User: The target is the Type I-C CRISPR-associated protein Cas8c/Csd1 from Prevotellaceae.

Target sequence: MNKKIKIMLDESNTNQGYLCGRLFAVLDRIQELAKEKSSIHERYMNAASATPASVFPTILNLSSHHMEKLEGKKNIYEKIKQEIIDKIPAAGFPAHLDLLDQGRFFIGYYHQRQDFFTKKEKENKK

Starting minibinder sequence: HLPEKAKNFSEDQLNFLVGWVGAVNREKGLTEEEKKQQVVKVLEEYEVEETRDLVEVALPILASQ

The two are predicted to dock like this:
Amino acid sequence: MNKKIKIMLDESNTNQGYLCGRLFAVLDRIQELAKEKSSIHERYMNAASATPASVFPTILNLSSHHMEKLEGKKNIYEKIKQEIIDKIPAAGFPAHLDLLDQGRFFIGYYHQRQDFFTKKEKENKK
Amino acid sequence: HLPEKAKNFSEDQLNFLVGWVGAVNREKGLTEEEKKQQVVKVLEEYEVEETRDLVEVALPILASQ
């Protein structure tokens, strides 16, 4: 089977749905690393994809608490989080995403998750 | 409720698929063909390599509810 590894994550993409999806993946990952019992994606993913402005302040606040538990990994995830937020307009998160941008949210989520595991595979090579 | 083929997907693939199909299903006024077109449109826009496998799992989920 011929397989080629493609670069999936589009770090230059400024679509607001895509960016919100990437951000959601980062916040969910931080919760995973903090070993929390609940899952952000199970509770918030549908709402975050449709009405980001109503959800992201809450999950960003939760994430700030989870971030303190990461210790050695904190700077890495804070940097990724800030890079995404810097591309979101100062006016804030979108109040609503139309259906197409909801789809782009889920793609951004998926791409960002893939990027986390690609880095993990490279680091495990040590 | 998930198709048998979905059991071979990674957790990330399932989260994506359930989320996107759910969003399409919540959109009012779409026929089954329009829902199918919306699911495929996003996958093609981003050239997802697993597009055929994901569509094969997504279509039964759309039809089940």

Model: All structures and outcomes here are predictions computed from a structural model, plausible but unverified by measurement.

User: In the first trial, is p.Asp12Glu an improvement over the starting binder?

Model: No, it is predicted to be a large step backward. The binder's Asp12, in helix 2, rests against the target's Tyr110 and Arg113 and forms a salt bridge with the arginine. With glutamate, no reliable binding arrangement emerges. The charge is unchanged, so the extra methylene may carry the carboxylate too far.

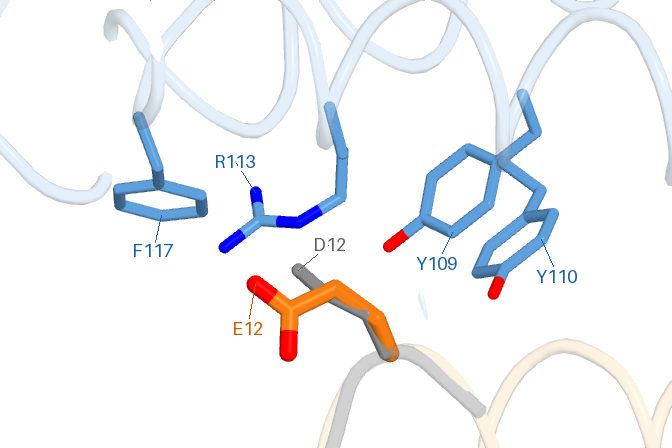
The p.Asp12Glu site near target Tyr110 and Arg113, with the old side chain gray, the new one orange and target residues blue. The close-ups each come from a single predicted structure, whose polar contacts are dashed; a bond that most other predictions lack is treated as absent in the text.

User: What does p.Trp20Tyr do to affinity for the target?

Model: It reduces the predicted affinity. Trp20, also in binder helix 2, lies over the target's Leu99, Gln102, Gly103 and Phe106. Tyrosine keeps these neighbors and adds a hydrogen bond to the Leu99 backbone, but that apparently cannot make up for losing the broad indole ring.

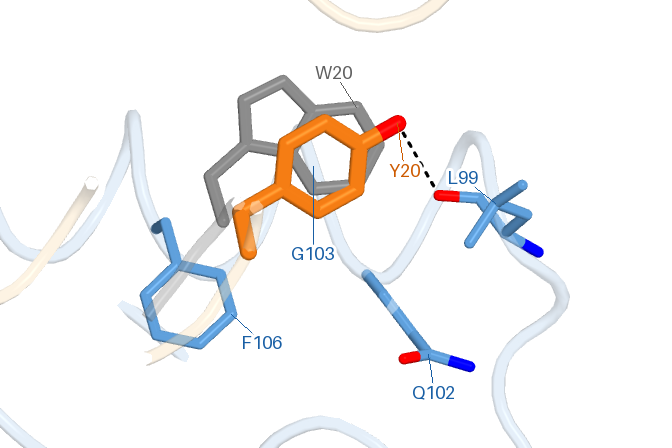
The p.Trp20Tyr site beside target Leu99, Gln102, Gly103 and Phe106.

User: What happens to binding with p.Gln13Met/p.Tyr46Met?

Model: Predicted binding decreases sharply. The binder's Gln13 touches target Tyr110, while its Tyr46, in helix 3, nestles among target Tyr18, Arg104, Ile107 and His111. The double variant cannot be placed with confidence, and neither replacement can be singled out. The starting binder remains the parent sequence.

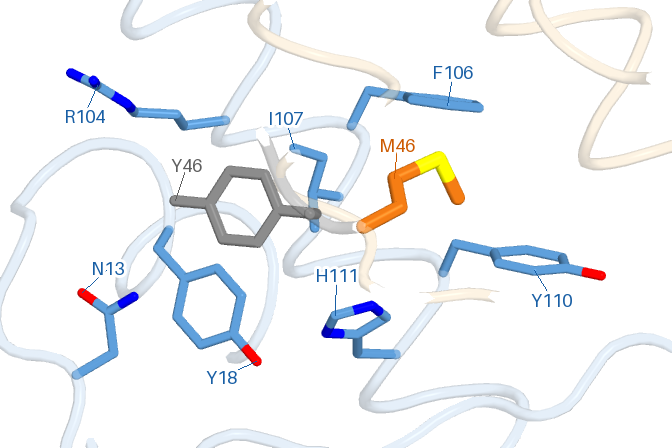
The p.Tyr46Met site, with target residues including Tyr18, Arg104, Ile107 and His111.

User: Is p.Gln13Met/p.Val42Ile an improvement over the parent sequence?

Model: Yes, a predicted improvement, and this becomes the parent sequence. Met13 meets target Tyr110 as glutamine did, but with a less polar side chain. In binder helix 3, Ile42 keeps valine's contacts with target Gly103 and Ile107 and also reaches Leu100. Fuller hydrophobic packing plausibly helps, though the credit belongs to the pair.

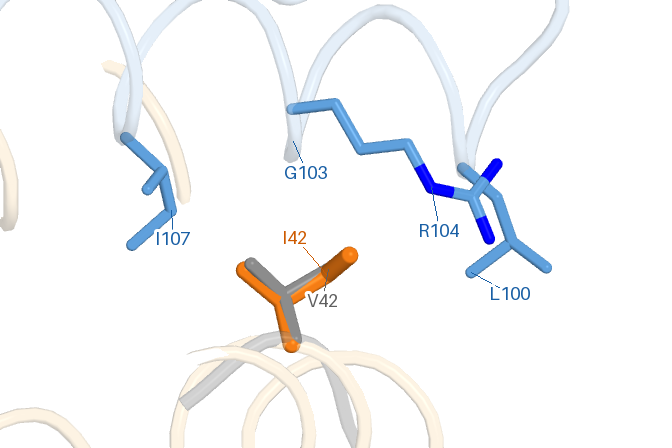
The p.Val42Ile site beside target Leu100, Gly103, Arg104 and Ile107.

User: How does p.Tyr46Met/p.Glu49Asp affect affinity?

Model: It raises the predicted affinity, and both replacements are carried forward. Met46 gives up tyrosine's packing with target Tyr18, Arg104 and His111, keeps Ile107, gains Tyr110 and hydrogen-bonds to His111 through its own backbone. In the binder's following loop, Glu49 only grazes target Lys6, and Asp49 has no lasting partner. Met13 and Met46 fare badly together in the third trial, so their effect seems to depend on the residues at positions 42 and 49.

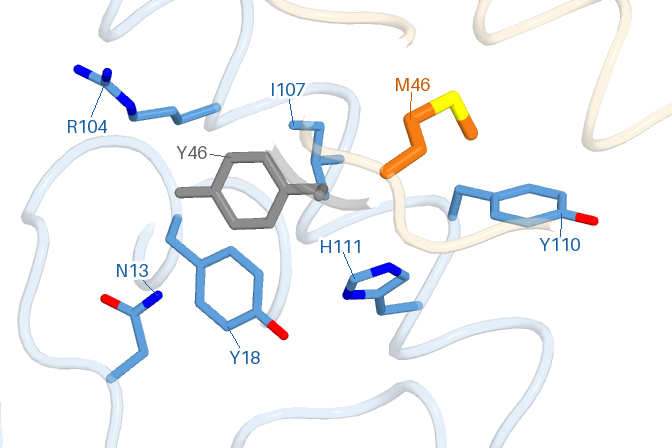
The p.Tyr46Met site, with target residues including Ile107, Tyr110 and His111.

User: If p.Glu27Lys is introduced, what happens to binding?

Model: Binding is predicted to increase, and Lys27 joins the parent sequence. This binder loop residue leans on target Leu99 as either glutamate or lysine, while Met46 loses touch with target Ile107. The contacts do not explain the gain, although the charge reversal might ease repulsion within this acidic binder.

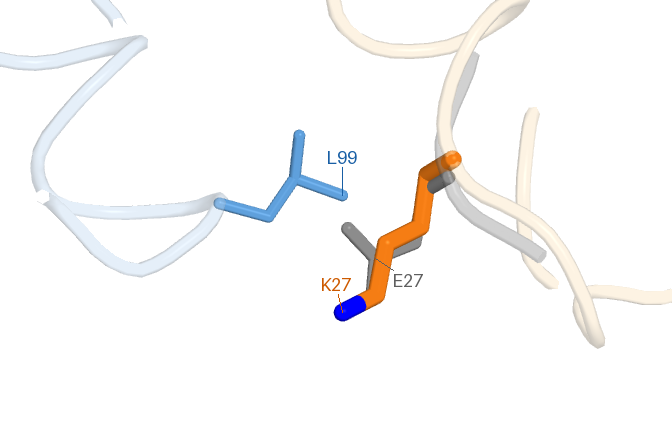
The p.Glu27Lys site beside target Leu99.

User: Does p.Thr51Leu improve on the parent sequence?

Model: No, it is a large predicted setback. Thr51, in binder helix 4, makes no persistent contact with the target, yet the leucine variant has no dependable docking position. The cause may lie within the binder, where a small polar side chain could help organize the start of that helix.

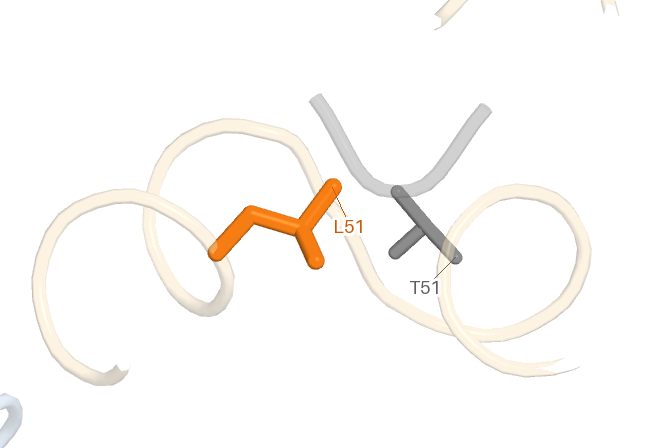
The p.Thr51Leu site in superposed binders, with no target residue close enough to draw.

User: What does p.Gly19Glu/p.Thr51Leu do to affinity?

Model: It greatly reduces the predicted affinity. Gly19, in binder helix 2, just brushes target Asn46 and Phe106, and Thr51 has no steady target partner. The variant again cannot be docked reliably. Leu51 does this by itself, so the trial says little about Glu19.

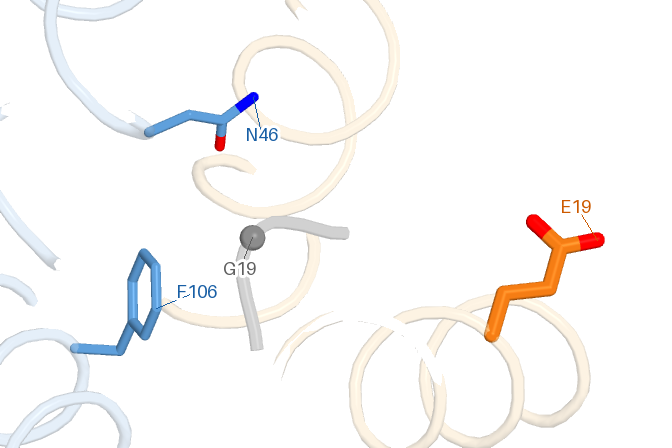
The p.Gly19Glu site in superposed binders, near target Asn46 and Phe106.

User: What happens to binding with p.Lys27Pro?

Model: Predicted binding falls steeply. The binder's Lys27 rests on target Leu99, whereas proline holds no stable contact. Proline lacks the long aliphatic stem of lysine or glutamate, and its rigid backbone may also distort the loop between helices 2 and 3.

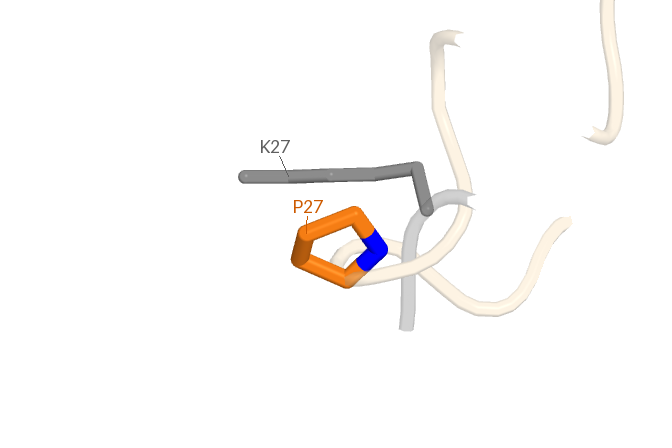
The p.Lys27Pro site in superposed binders, with no target residue near enough to show.

User: Is p.Gly19Glu alone an improvement over the parent sequence?

Model: No, it is predicted to be on par, so Gly19 stays. Glutamate turns a glancing contact with target Phe106 into real packing. Elsewhere, the binder's Met46 regains target Ile107 while its Trp20 loses Gln102. There seems to be room for a side chain here, but little reward.

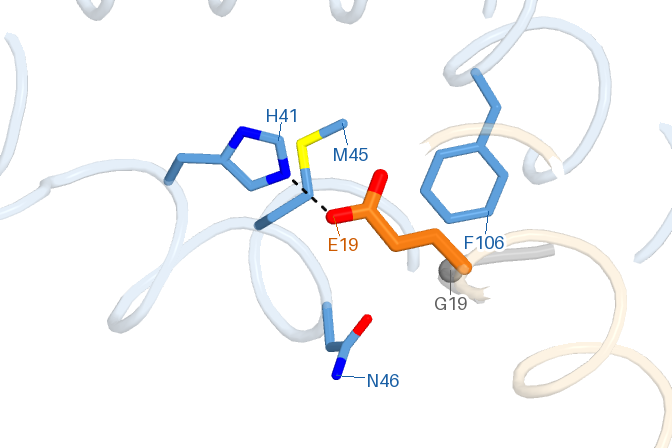
The p.Gly19Glu site near target His41, Met45, Asn46 and Phe106.

User: What does p.Gly19Glu/p.Arg52Asp do to affinity?

Model: It leaves the predicted affinity about the same, and neither replacement is kept. Glu19 now hydrogen-bonds to target His41 and packs against His41, Met45 and Phe106, reaching well beyond glycine. The binder's Met46 again touches Ile107. Position 52, in binder helix 4, stays clear of the target with either charge.

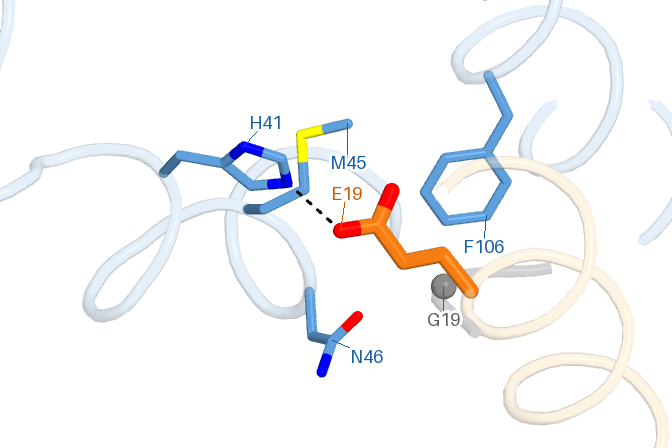
The p.Gly19Glu site with target His41, Met45, Asn46 and Phe106 drawn.

User: If p.Trp20Ala/p.Glu47Trp is introduced, what happens to binding?

Model: Predicted binding decreases greatly. Alanine removes the ring that covers target Leu99, Gln102, Gly103 and Phe106, and tryptophan adds bulk where the binder's loop residue Glu47 makes a backbone hydrogen bond to target Lys6. No trustworthy complex results. Since even tyrosine falls short at position 20, alanine is the likelier cause, but it is not isolated.

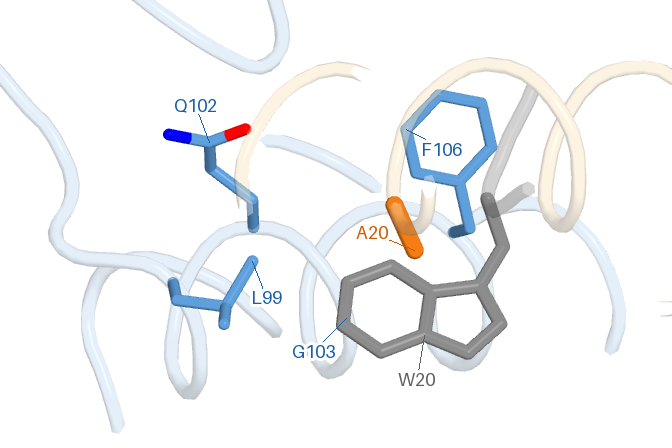
The p.Trp20Ala site beside target Leu99, Gln102, Gly103 and Phe106.

User: Is p.Gly19Glu/p.Glu50Asn better than the parent sequence?

Model: No, the prediction puts it level, and the parent sequence stands. Glu19 hydrogen-bonds to target His41 and meets Met45 and Phe106, while binder loop position 50 has no regular target contact before or after. The binder's Met46 gains Ile107 and its Trp20 loses Gln102. Once again, added contacts bring no net benefit.

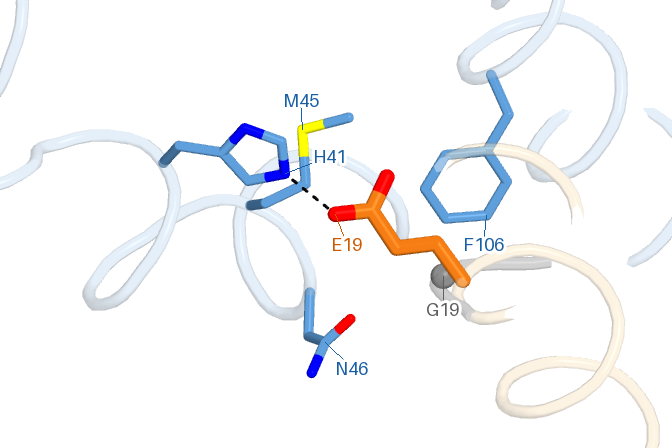
The p.Gly19Glu site alongside target His41, Met45, Asn46 and Phe106.

User: How does p.Phe16Tyr/p.Asp49Glu affect affinity?

Model: It lowers the predicted affinity substantially. Phe16, in binder helix 2, sits on target Phe106 and Ile107. In a shifted complex, Tyr16 keeps Phe106 but trades Ile107 for Met45, Asn46 and Ser49, hydrogen-bonding to Ser49 and the Gln102 backbone. The binder's Asp12 leaves target Tyr110 and Arg113 for His41, and position 49 loses its faint touch on target Lys6. Glu49 merely restores the starting residue, so I suspect the new hydroxyl draws the binder toward polar partners, though this pair cannot prove it.

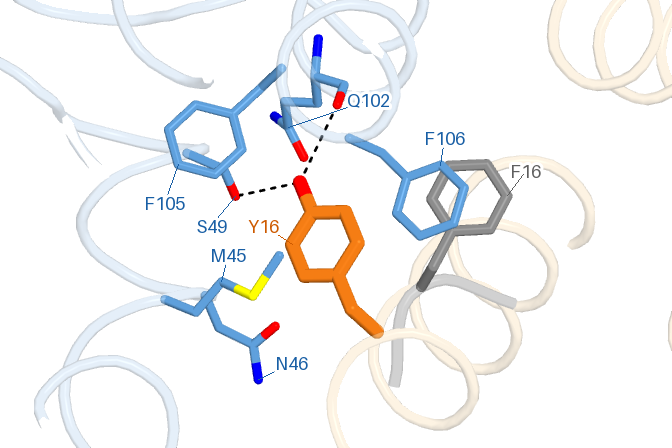
The p.Phe16Tyr site in superposed binders, with target residues including Met45, Asn46, Ser49, Gln102 and Phe106.

User: What happens to binding with p.Pro60Ala?

Model: Predicted binding stays put, and Pro60 is retained. Neither residue at this position in binder helix 4 engages the target. Alanine generally suits a helix better, and the binder's Met46 recovers its contact with target Ile107, but the overall result hardly moves.

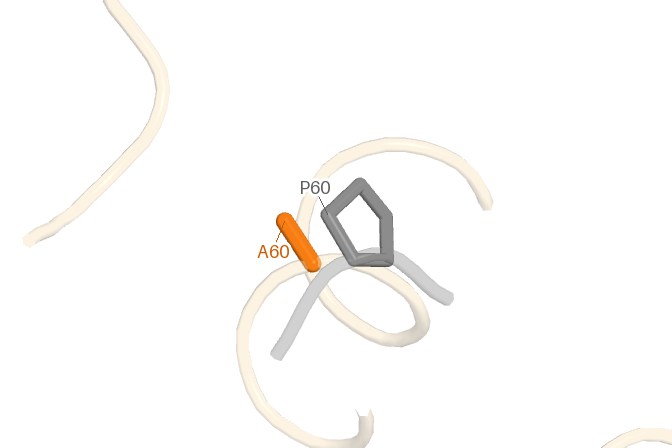
The p.Pro60Ala site, with no target residue close enough to draw.

User: Is p.Asp12Glu/p.Phe16Thr an improvement over the parent sequence?

Model: No, it is predicted to be much worse. The binder slides, and Glu12 lies against target His41, giving up Asp12's packing on Tyr110, salt bridge to Arg113 and hydrogen bond to Gln114. Thr16 touches target Met45 and Phe106 but lets go of Ile107, and the binder's Gln38 loses Leu99. Glu12 is harmful alone in the first trial, so the cost of removing the phenyl ring is uncertain.

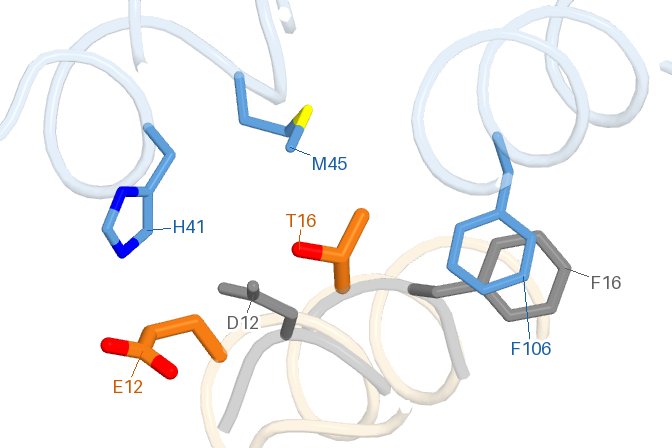
The p.Asp12Glu/p.Phe16Thr sites in superposed binders, near target His41, Met45 and Phe106.

User: What does p.Met13Glu/p.Met46Glu do to affinity?

Model: It sharply reduces the predicted affinity. Glu13 still touches target Tyr110. Glu46 forms a salt bridge with target Arg104 and meets Ile107, but loses methionine's Tyr110 packing and backbone hydrogen bond to His111. The binder's Lys41 also leaves Leu100. Placing charges against this largely nonpolar surface probably costs more than the salt bridge returns, though their separate effects are unknown.

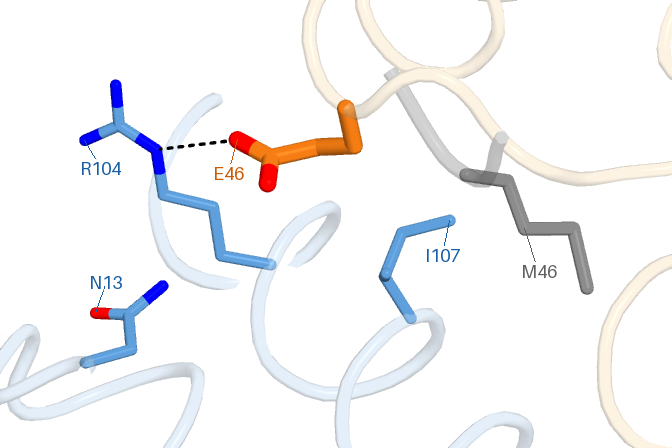
The p.Met46Glu site in superposed binders, near target Asn13, Arg104 and Ile107.

User: If p.Ile42Leu/p.Asp49Ser is introduced, what happens to binding?

Model: Predicted binding drops heavily, and the binder docks differently. Leu42 keeps target Leu100 but exchanges Gly103 and Ile107 for Leu99, while Ser49 loses aspartate's slight contact with target Lys6. Valine and isoleucine both branch next to the backbone, a shape that may fit here better than leucine's, although Ser49 could also contribute.

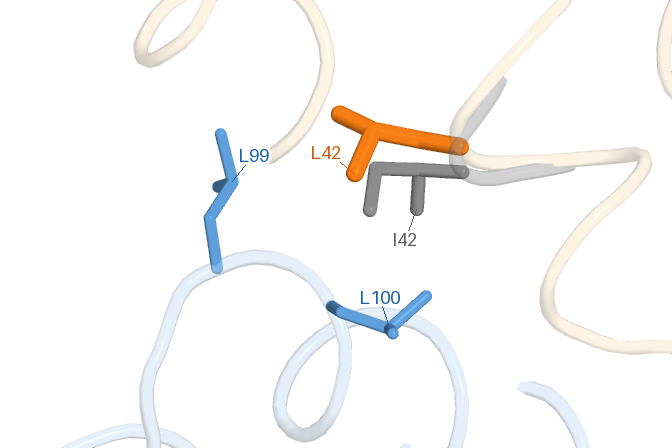
The p.Ile42Leu site in superposed binders, beside target Leu99 and Leu100.

User: Which design is best overall?

Model: It is the parent sequence from the sixth trial, carrying p.Gln13Met/p.Glu27Lys/p.Val42Ile/p.Tyr46Met/p.Glu49Asp. It is predicted to bind far better than the starting design, with a confidently modelled interface.

Final sequence: HLPEKAKNFSEDMLNFLVGWVGAVNRKKGLTEEEKKQQVVKILEEMEVDETRDLVEVALPILASQ

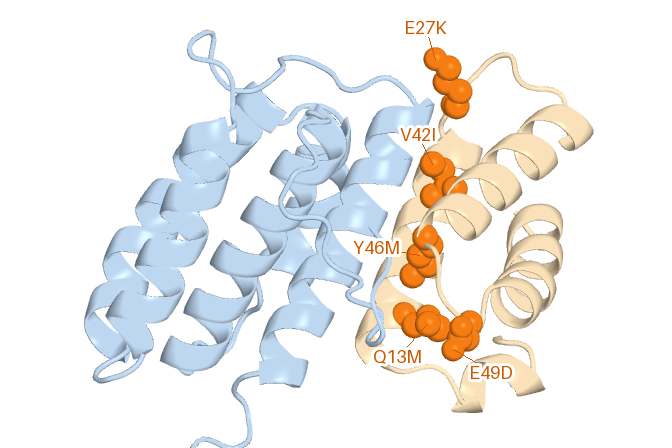
The whole final complex, with the target pale blue, the binder pale orange and side chains that differ from the start as orange spheres.

User: What does this target want from a binder?

Model: The predictions favor nonpolar coverage of the target's helical face from Leu99 to Tyr110. Binder helix 2 supplies a broad aromatic ring, Trp20, over Leu99, Gly103 and Phe106, along with Phe16 on Phe106 and Ile107, and Met13 on Tyr110. Helix 3 adds the beta-branched Ile42 against Leu100, Gly103 and Ile107, and Met46 against Tyr110. The evidence for Met13, Ile42 and Met46 comes only from paired replacements.

Around that patch, they favor the short, acidic Asp12 facing target Arg113 and Gln114, and the long Lys27 beside Leu99. The binder's Glu45 also pairs with target Arg104, although it is never varied. Binder positions 19, 50, 52 and 60 tolerate the replacements tried without gaining from them.

The predictions argue against lengthening Asp12, shrinking Trp20, or placing proline at 27 or leucine at 51, even though position 51 lies off the interface. Less certainly, they disfavor polar groups at 16, acids at 13 and 46, and leucine at 42. A new hydrogen bond or salt bridge appears to be a poor trade when it disturbs the packing that holds the binder in place.